The target is a response regulatory domain-containing protein from Hyphomicrobiales.

Target sequence: MVDAPKTSLVVCVEDDEPVRDALRGLLRANGMRVVAFASAEEFLASAELHTAACLVTDIQLGGISGLDLLDRLSGMTRRIPSILITAHSNVAAGDRARNSGALKTFLKPVSPTDLLEAIRGALATQQGA

Starting minibinder sequence: SELEEEAIALYYQIIFLAAQLAKFWNRKKGGGMTEEDIKQFEKQMKELRKRIKKFRKLLKELQ

Structure prediction before any mutation:
């Protein structure tokens, strides 16, 4: 496993290709290294699982949900600061999100500037040594 | 240049908002949008229009 404190990788999980591509472009245009996956399963099977400094995931995914993903990650010794994005209009699903350990949960459509601010905050927690 | 970098960043903000709004709209065709969903959609449409207006100004400054 490569530990590169000067290099911070943002991982995005989003099943909609146009949104996924736009998110990748947004982050790259703001000076971030980013890898985007169409599913949580692809991320979980990837080498990036071990190097990600920040995770941005949609809750509603075609496979396991973003909440299921965070549950899986909670068992790891290394914590990945995580940001959830959801389309839910029903706050009843919000209990799980609040208990997920995510740094921030956004309702879709999410403001680009708010998302970037949250990601920068998450990356700052990884660089504190 | 700093102005070019600002324009590129703003362009991607616009694309990101537009892609999300398109996805949101397509789900409306399937039904199920709440009053809260509609308010959030309208808020982000306003944000998109503001960014497009700013982007057009920046493009003029780059000429």
């Amino acid at each position: 496993m490569v530990d590169a404190p000067k290099t911070s990788l943002v991982v995005c999980v989003e099943d909609d290709e146009p949104v996924r591509d736009a998110l990748r472009g947004l982050l790259r245009a703001n000076g971030m290294r980013v890898v985007a996956f169409a599913s949580a399963e692809e991320f979980l099977a990837s080498a990036e699982l071990h190097t990600a400094a920040c995770l941005v995931t949609d809750i509603q995914l075609g496979g396991i949900s973003g909440l299921d993903l965070l549950d899986r990650l909670s068992g790891m010794t290394r914590r990945i600061p995580s940001i959830l994005i959801t389309a839910h209009s029903n706050v009843a699903a919000g209990d799980r999100a609040r208990n997920s350990g995510a740094l921030k949960t956004f309702l879709k459509p999410v403001s680009p500037t708010d998302l970037l601010e949250a990601i920068r905050g998450a990356l700052a927690t990884q660089q504190g040594a | 240049s700093e102005l070019e970098e600002e324009a590129i960043a703003l362009y991607y903000q616009i694309i990101f908002l537009a892609a999300q709004l398109a996805k949101f709209w397509n789900r409306k065709k399937g039904g199920g949008m709440t009053e809260e969903d509609i308010k959030q959609f309208e808020k982000q449409m306003k944000e998109l229009r503001k960014r497009i207006k700013k982007f057009r100004k920046l493009l003029k400054e780059l000429q």

All structures, and every verdict on whether binding rises, falls or holds, are computed rather than measured.

The first design makes the changes Y12->H and F24->T in the binder's first helix. Y12 rests against target G25, L26 and A29, while F24 has no steady partner. Predicted binding is improved, and this design becomes the baseline. H12 keeps the same neighbors and T24 only grazes target P109, so the contacts do not explain the gain.

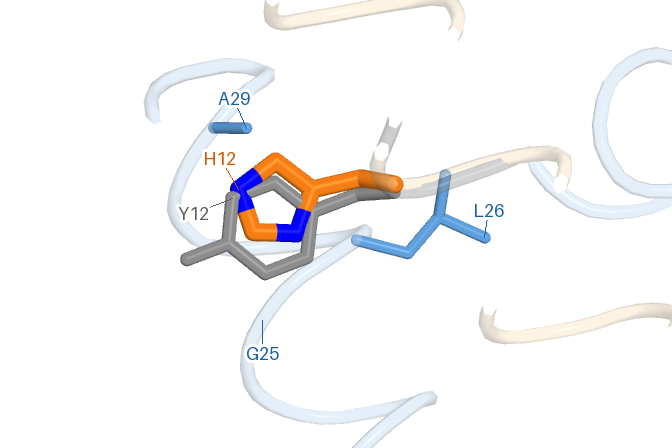
Y12->H beside target G25, L26 and A29, with the old side chain gray, the new one orange and target residues blue. In every panel, a dashed line is a polar contact in that particular model; the text follows the consensus of the predictions, so the two can differ.

Next come A19->K and D37->E. Binder A19 touches target V19, while D37, in the second helix, barely reaches target A87, H88, S89 and L107. The pair is predicted to stabilize the complex, and both changes enter the baseline. K19 spreads across target P18, V19 and A22. E37 packs against H88, S89 and L107 and hydrogen-bonds to the backbone and side chain of S89. Binder R27 and T34 also gain hydrogen bonds to H88 and S89, respectively. Longer reach plausibly helps at both sites, though their shares cannot be separated.

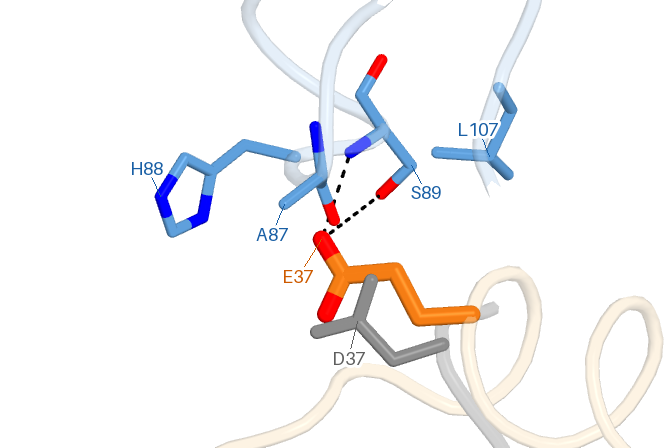
D37->E beside target A87, H88, S89 and L107.

E5->R and R51->L alter one binder residue with no steady contact and another that skims target S111, P112 and T113. The design is predicted to be harmless, and the baseline stays. Neither replacement holds a contact, suggesting that these peripheral charges matter little.

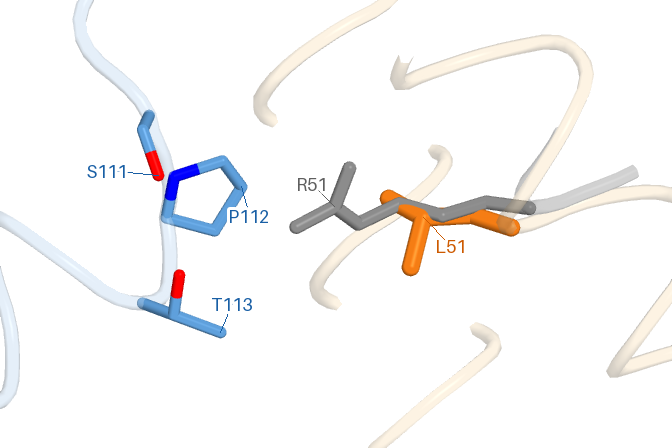
R51->L near target S111, P112 and T113.

I15->D is then paired with Q40->N. Binder I15 brushes target A22, while Q40 lies against target L107 and hydrogen-bonds to the backbone of P109. Predicted binding is unchanged, so neither is retained. D15 remains marginal, and N40 bonds to the target backbone at L107, K108 and P109. Additional hydrogen bonds need not pay, perhaps because they replace bonds to water.

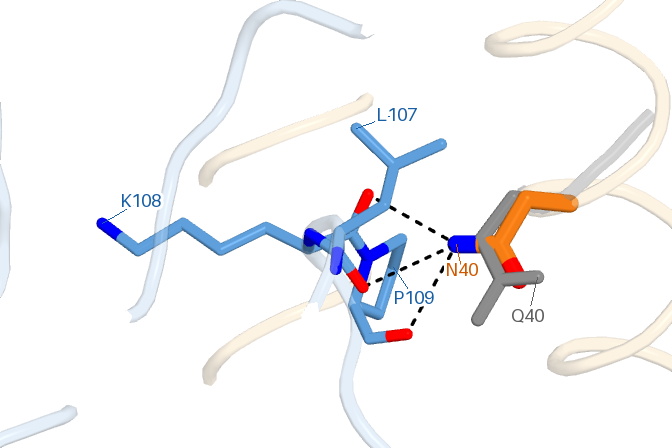
Q40->N beside target L107, K108 and P109.

Another design combines E36->V, at a residue touching target S89 and L107, with Q40->N, at the partner of L107 and P109. The calculation neither favors nor disfavors it, and the baseline stands. V36 keeps only S89, while N40 bonds to the K108 and P109 backbone. The binder's acid at 36 appears dispensable.

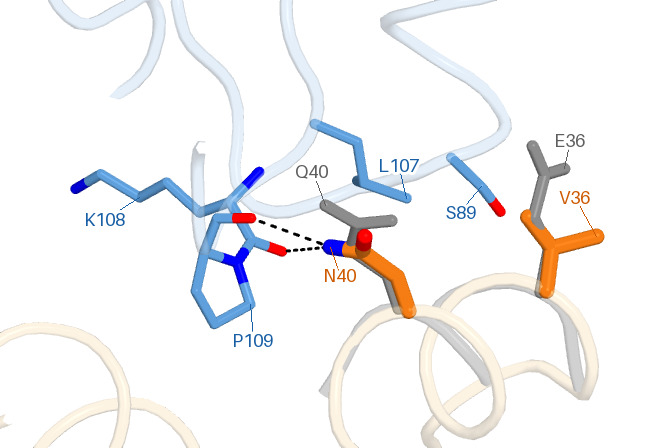
Q40->N and E36->V with target S89, L107, K108 and P109.

H12->Q and E37->F replace the binder's ring against target G25, L26 and A29 and its hydrogen-bonding partner for target S89. They are predicted to diminish binding greatly and are discarded. Q12 loses L26, F37 finds no steady contact, and the bonds from binder R27 and T34 to H88 and S89 disappear. Phenylalanine cannot supply glutamate's hydrogen bonds, a likely cause, although Q12 may contribute.

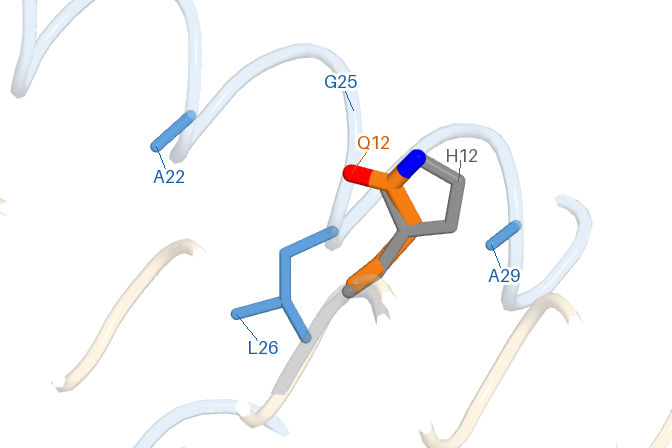
H12->Q near target A22, G25, L26 and A29.

The next changes are K23->R and F41->Y. Binder K23 forms salt bridges with target E14 and D15, touches D16 and lies near the like-charged K108, whereas F41 hardly meets target P109. Predicted binding holds steady, as does the baseline. R23 adds a salt bridge to D16, Y41 stays marginal, and binder R27 loses its bond to target H88. Either positive side chain seems to suit this acidic patch.

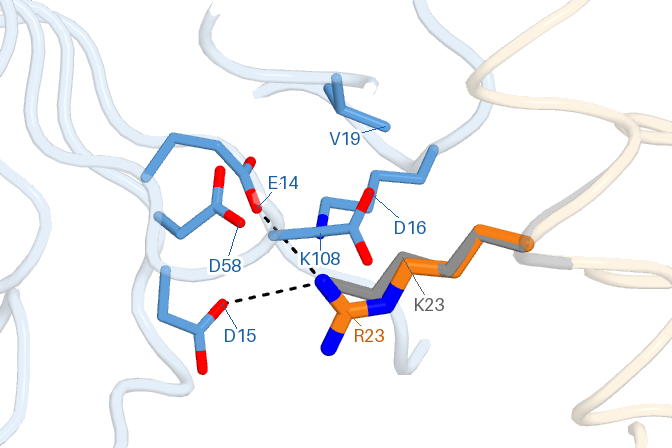
K23->R with target E14, D15, D16, V19, D58 and K108.

T24->E and Q40->T change two binder neighbors of target P109: T24 packs against it, and Q40 bonds to its backbone while touching L107. The combination is predicted to be harmless but is not adopted. E24 only skims target A87 and K108, and T40 keeps L107 without the hydrogen bond. Neither lost contact appears essential.

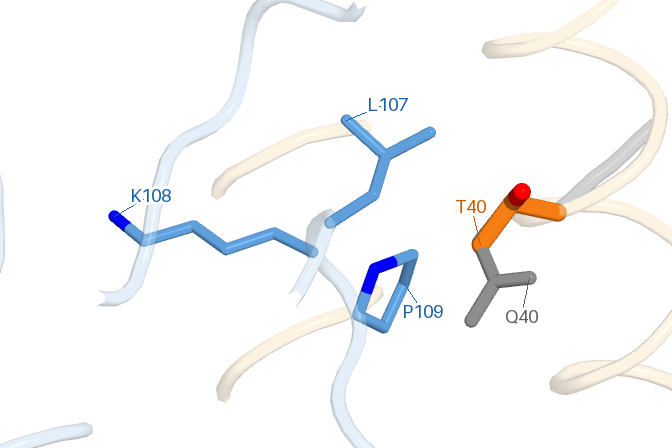
Q40->T beside target L107, K108 and P109.

Q20->R is tried with E36->Q. Binder Q20 lies against target P109 and hydrogen-bonds to the V110 backbone, while E36 touches target S89 and L107. The calculation strongly disfavors the design, which is dropped, and no reliable bound structure emerges. Since position 36 tolerates valine, suspicion falls on arginine, which may be too long or poorly suited to the vicinity of target K108.

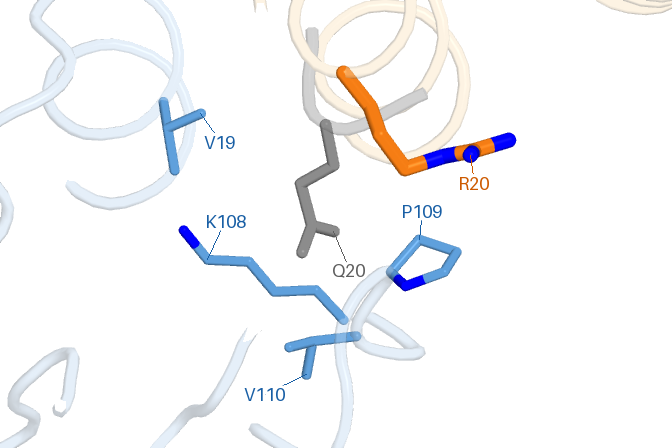
Q20->R with target V19, K108, P109 and V110.

F16->I and R27->H follow. Binder F16 nestles among target A22, L23, L26, P112 and L115, while R27 packs against target A87 and hydrogen-bonds to its backbone and to H88. Predicted binding is sharply reduced, and the baseline is kept. The model cannot place this binder with confidence. Isoleucine may underfill the hydrophobic pocket, but the shorter H27 could also be responsible.

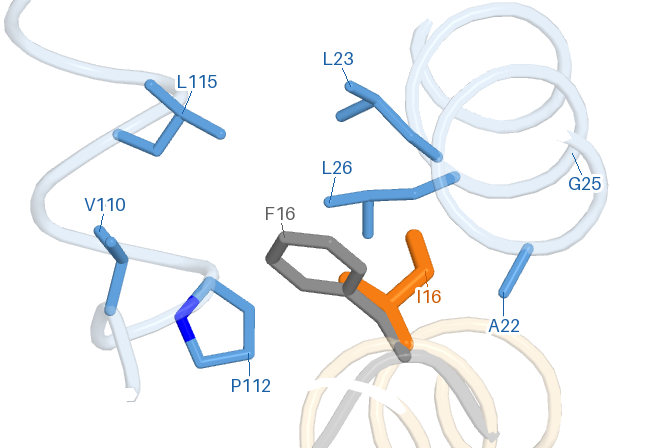
F16->I, laid onto the baseline pose, with target A22, L23, G25, L26, V110, P112 and L115.

F16->G removes that same pocket-filling ring, while R51->F replaces the binder's light contact with target S111, P112 and T113. The pair is predicted to destabilize the complex severely and is set aside. The binding geometry is left uncertain. Glycine would empty the pocket and tends to weaken helices, making it the likelier cause.

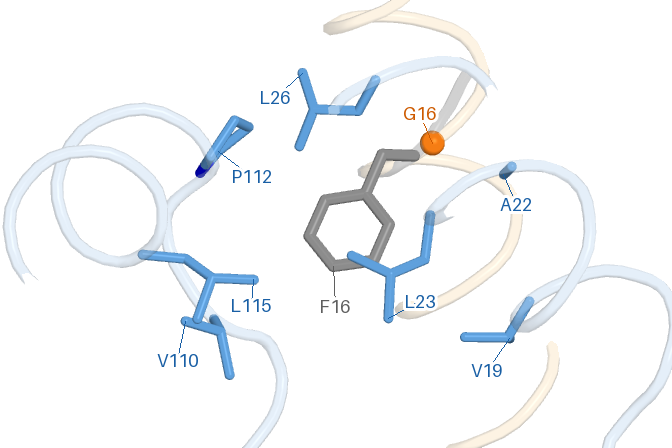
F16->G, laid onto the baseline pose, with target V19, A22, L23, L26, V110, P112 and L115.

I15->R and F16->N alter adjacent binder residues, one grazing target A22 and the other seated in the hydrophobic pocket. This design is predicted to be very harmful and is not kept. Again there is no dependable bound arrangement, probably because a small polar amide suits the pocket poorly. Each F16 replacement has a companion change, but their shared outcome points to the ring.

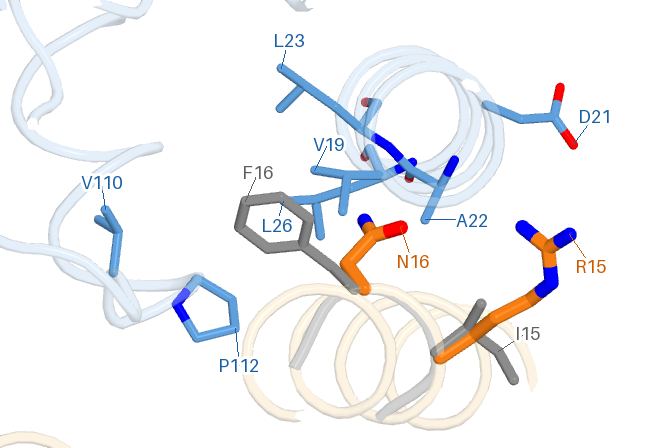
F16->N and I15->R, laid onto the baseline pose, with target V19, D21, A22, L23, L26, V110 and P112.

With E36->L and R51->K, the binder changes a contact with target S89 and L107 and its loose approach to S111, P112 and T113. Predicted binding is essentially the same, so the baseline remains. L36 touches only S89 and K51 settles against P112, consistent with both positions being permissive.

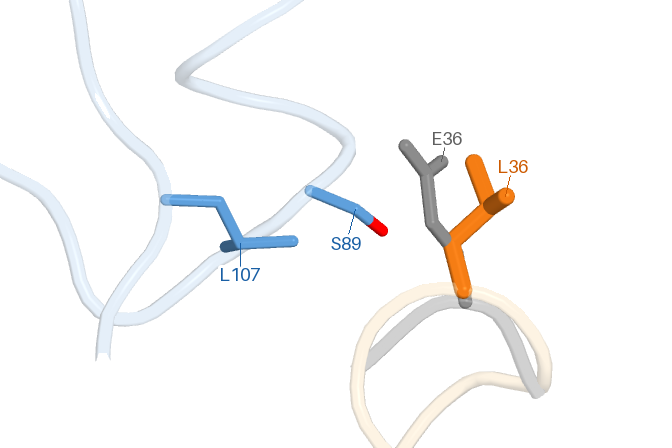
E36->L beside target S89 and L107.

Q20->A and Q40->N involve the binder glutamines that bond to the target backbone at V110 and P109, respectively. The design is disfavored by the calculation and is not carried forward. A20 loses its hydrogen bond and barely reaches target V19 and P109, while N40 bonds to L107, K108 and P109. Because N40 appears in two neutral designs, losing Q20 is the probable cause.

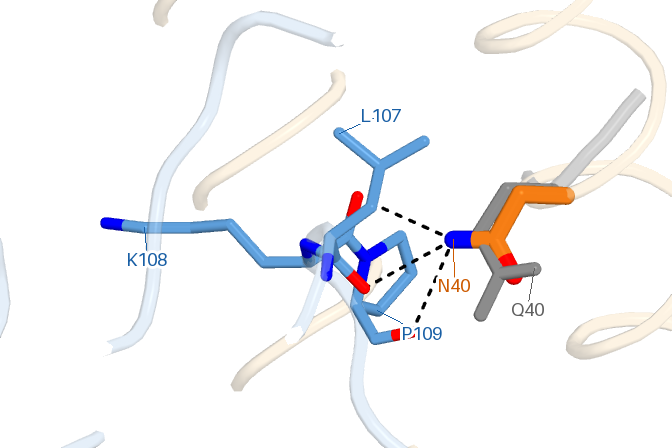
Q40->N with target L107, K108 and P109.

L21->K and E37->P replace a hydrophobic contact with target P109 and the glutamate lying against target H88, S89 and L107. Predicted binding drops steeply, and the baseline is unaltered. No trustworthy complex is obtained. Proline cannot make the side-chain bonds to S89 and may distort the second helix, though the new charge at binder position 21 may also hurt.

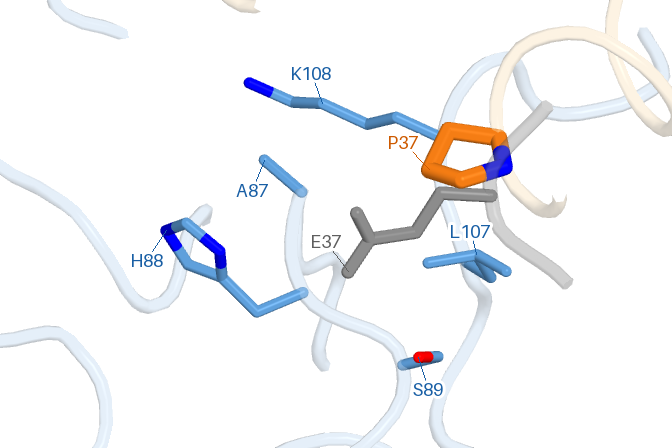
E37->P, laid onto the baseline pose, with target A87, H88, S89, L107 and K108.

L21->M and E37->D revisit those binder partners of target P109 and S89. They are predicted to diminish binding greatly and are not retained. M21 still packs against P109, but D37 barely reaches the target and loses both hydrogen bonds to S89. Binder R27 also loses its bond to target H88, and K19 its contact with P18. Aspartate preserves the charge, so being one methylene shorter is its likely shortcoming.

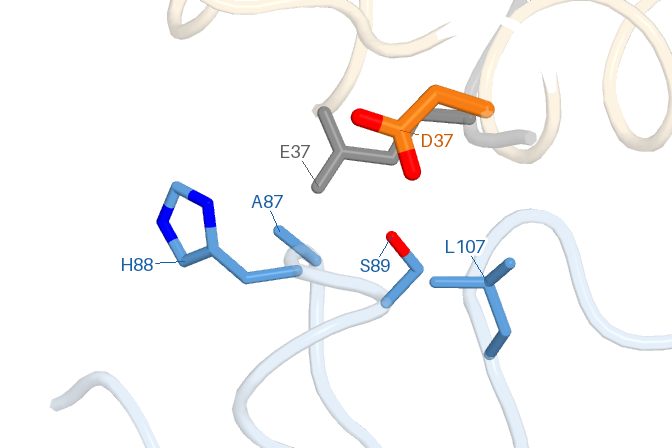
E37->D beside target A87, H88, S89 and L107.

The best design overall is the second, carrying Y12->H, A19->K, F24->T and D37->E. Its predicted binding is greatly improved over the start, and its interface is modelled with confidence.

Final sequence: SELEEEAIALYHQIIFLAKQLAKTWNRKKGGGMTEEEIKQFEKQMKELRKRIKKFRKLLKELQ

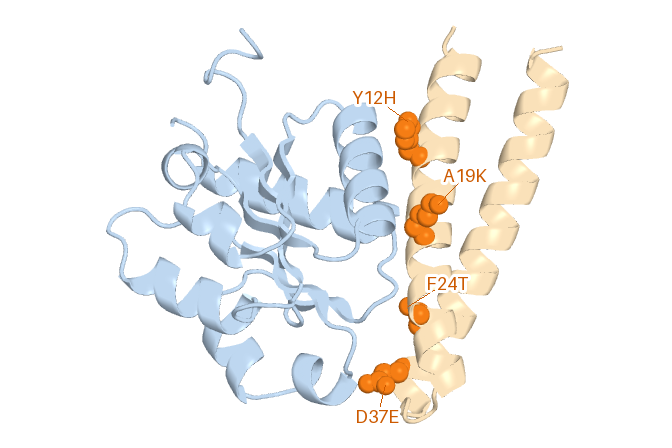
The whole final complex, with the target pale blue, the binder pale orange and side chains that differ from the start as orange spheres.

Although changes were always made in pairs, the predictions favor three binder anchors: an aromatic F16 in the pocket around target L23, L26 and L115; a neutral amide, Q20, bonding to the target's V110 backbone; and E37, long enough to hydrogen-bond to target S89. Around these, the favored binder has histidine at 12 against target L26, lysine at 19 across target P18, V19 and A22, a hydrophobic residue at 21 on target P109, lysine or arginine at 23 facing the acidic patch, and arginine at 27 beside target A87. Binder positions 5, 15, 24, 36, 40, 41 and 51 accept at least some substitutions with little predicted effect. The calculations argue against smaller or polar residues at 16, alanine or arginine at 20, and aspartate, phenylalanine or proline at 37.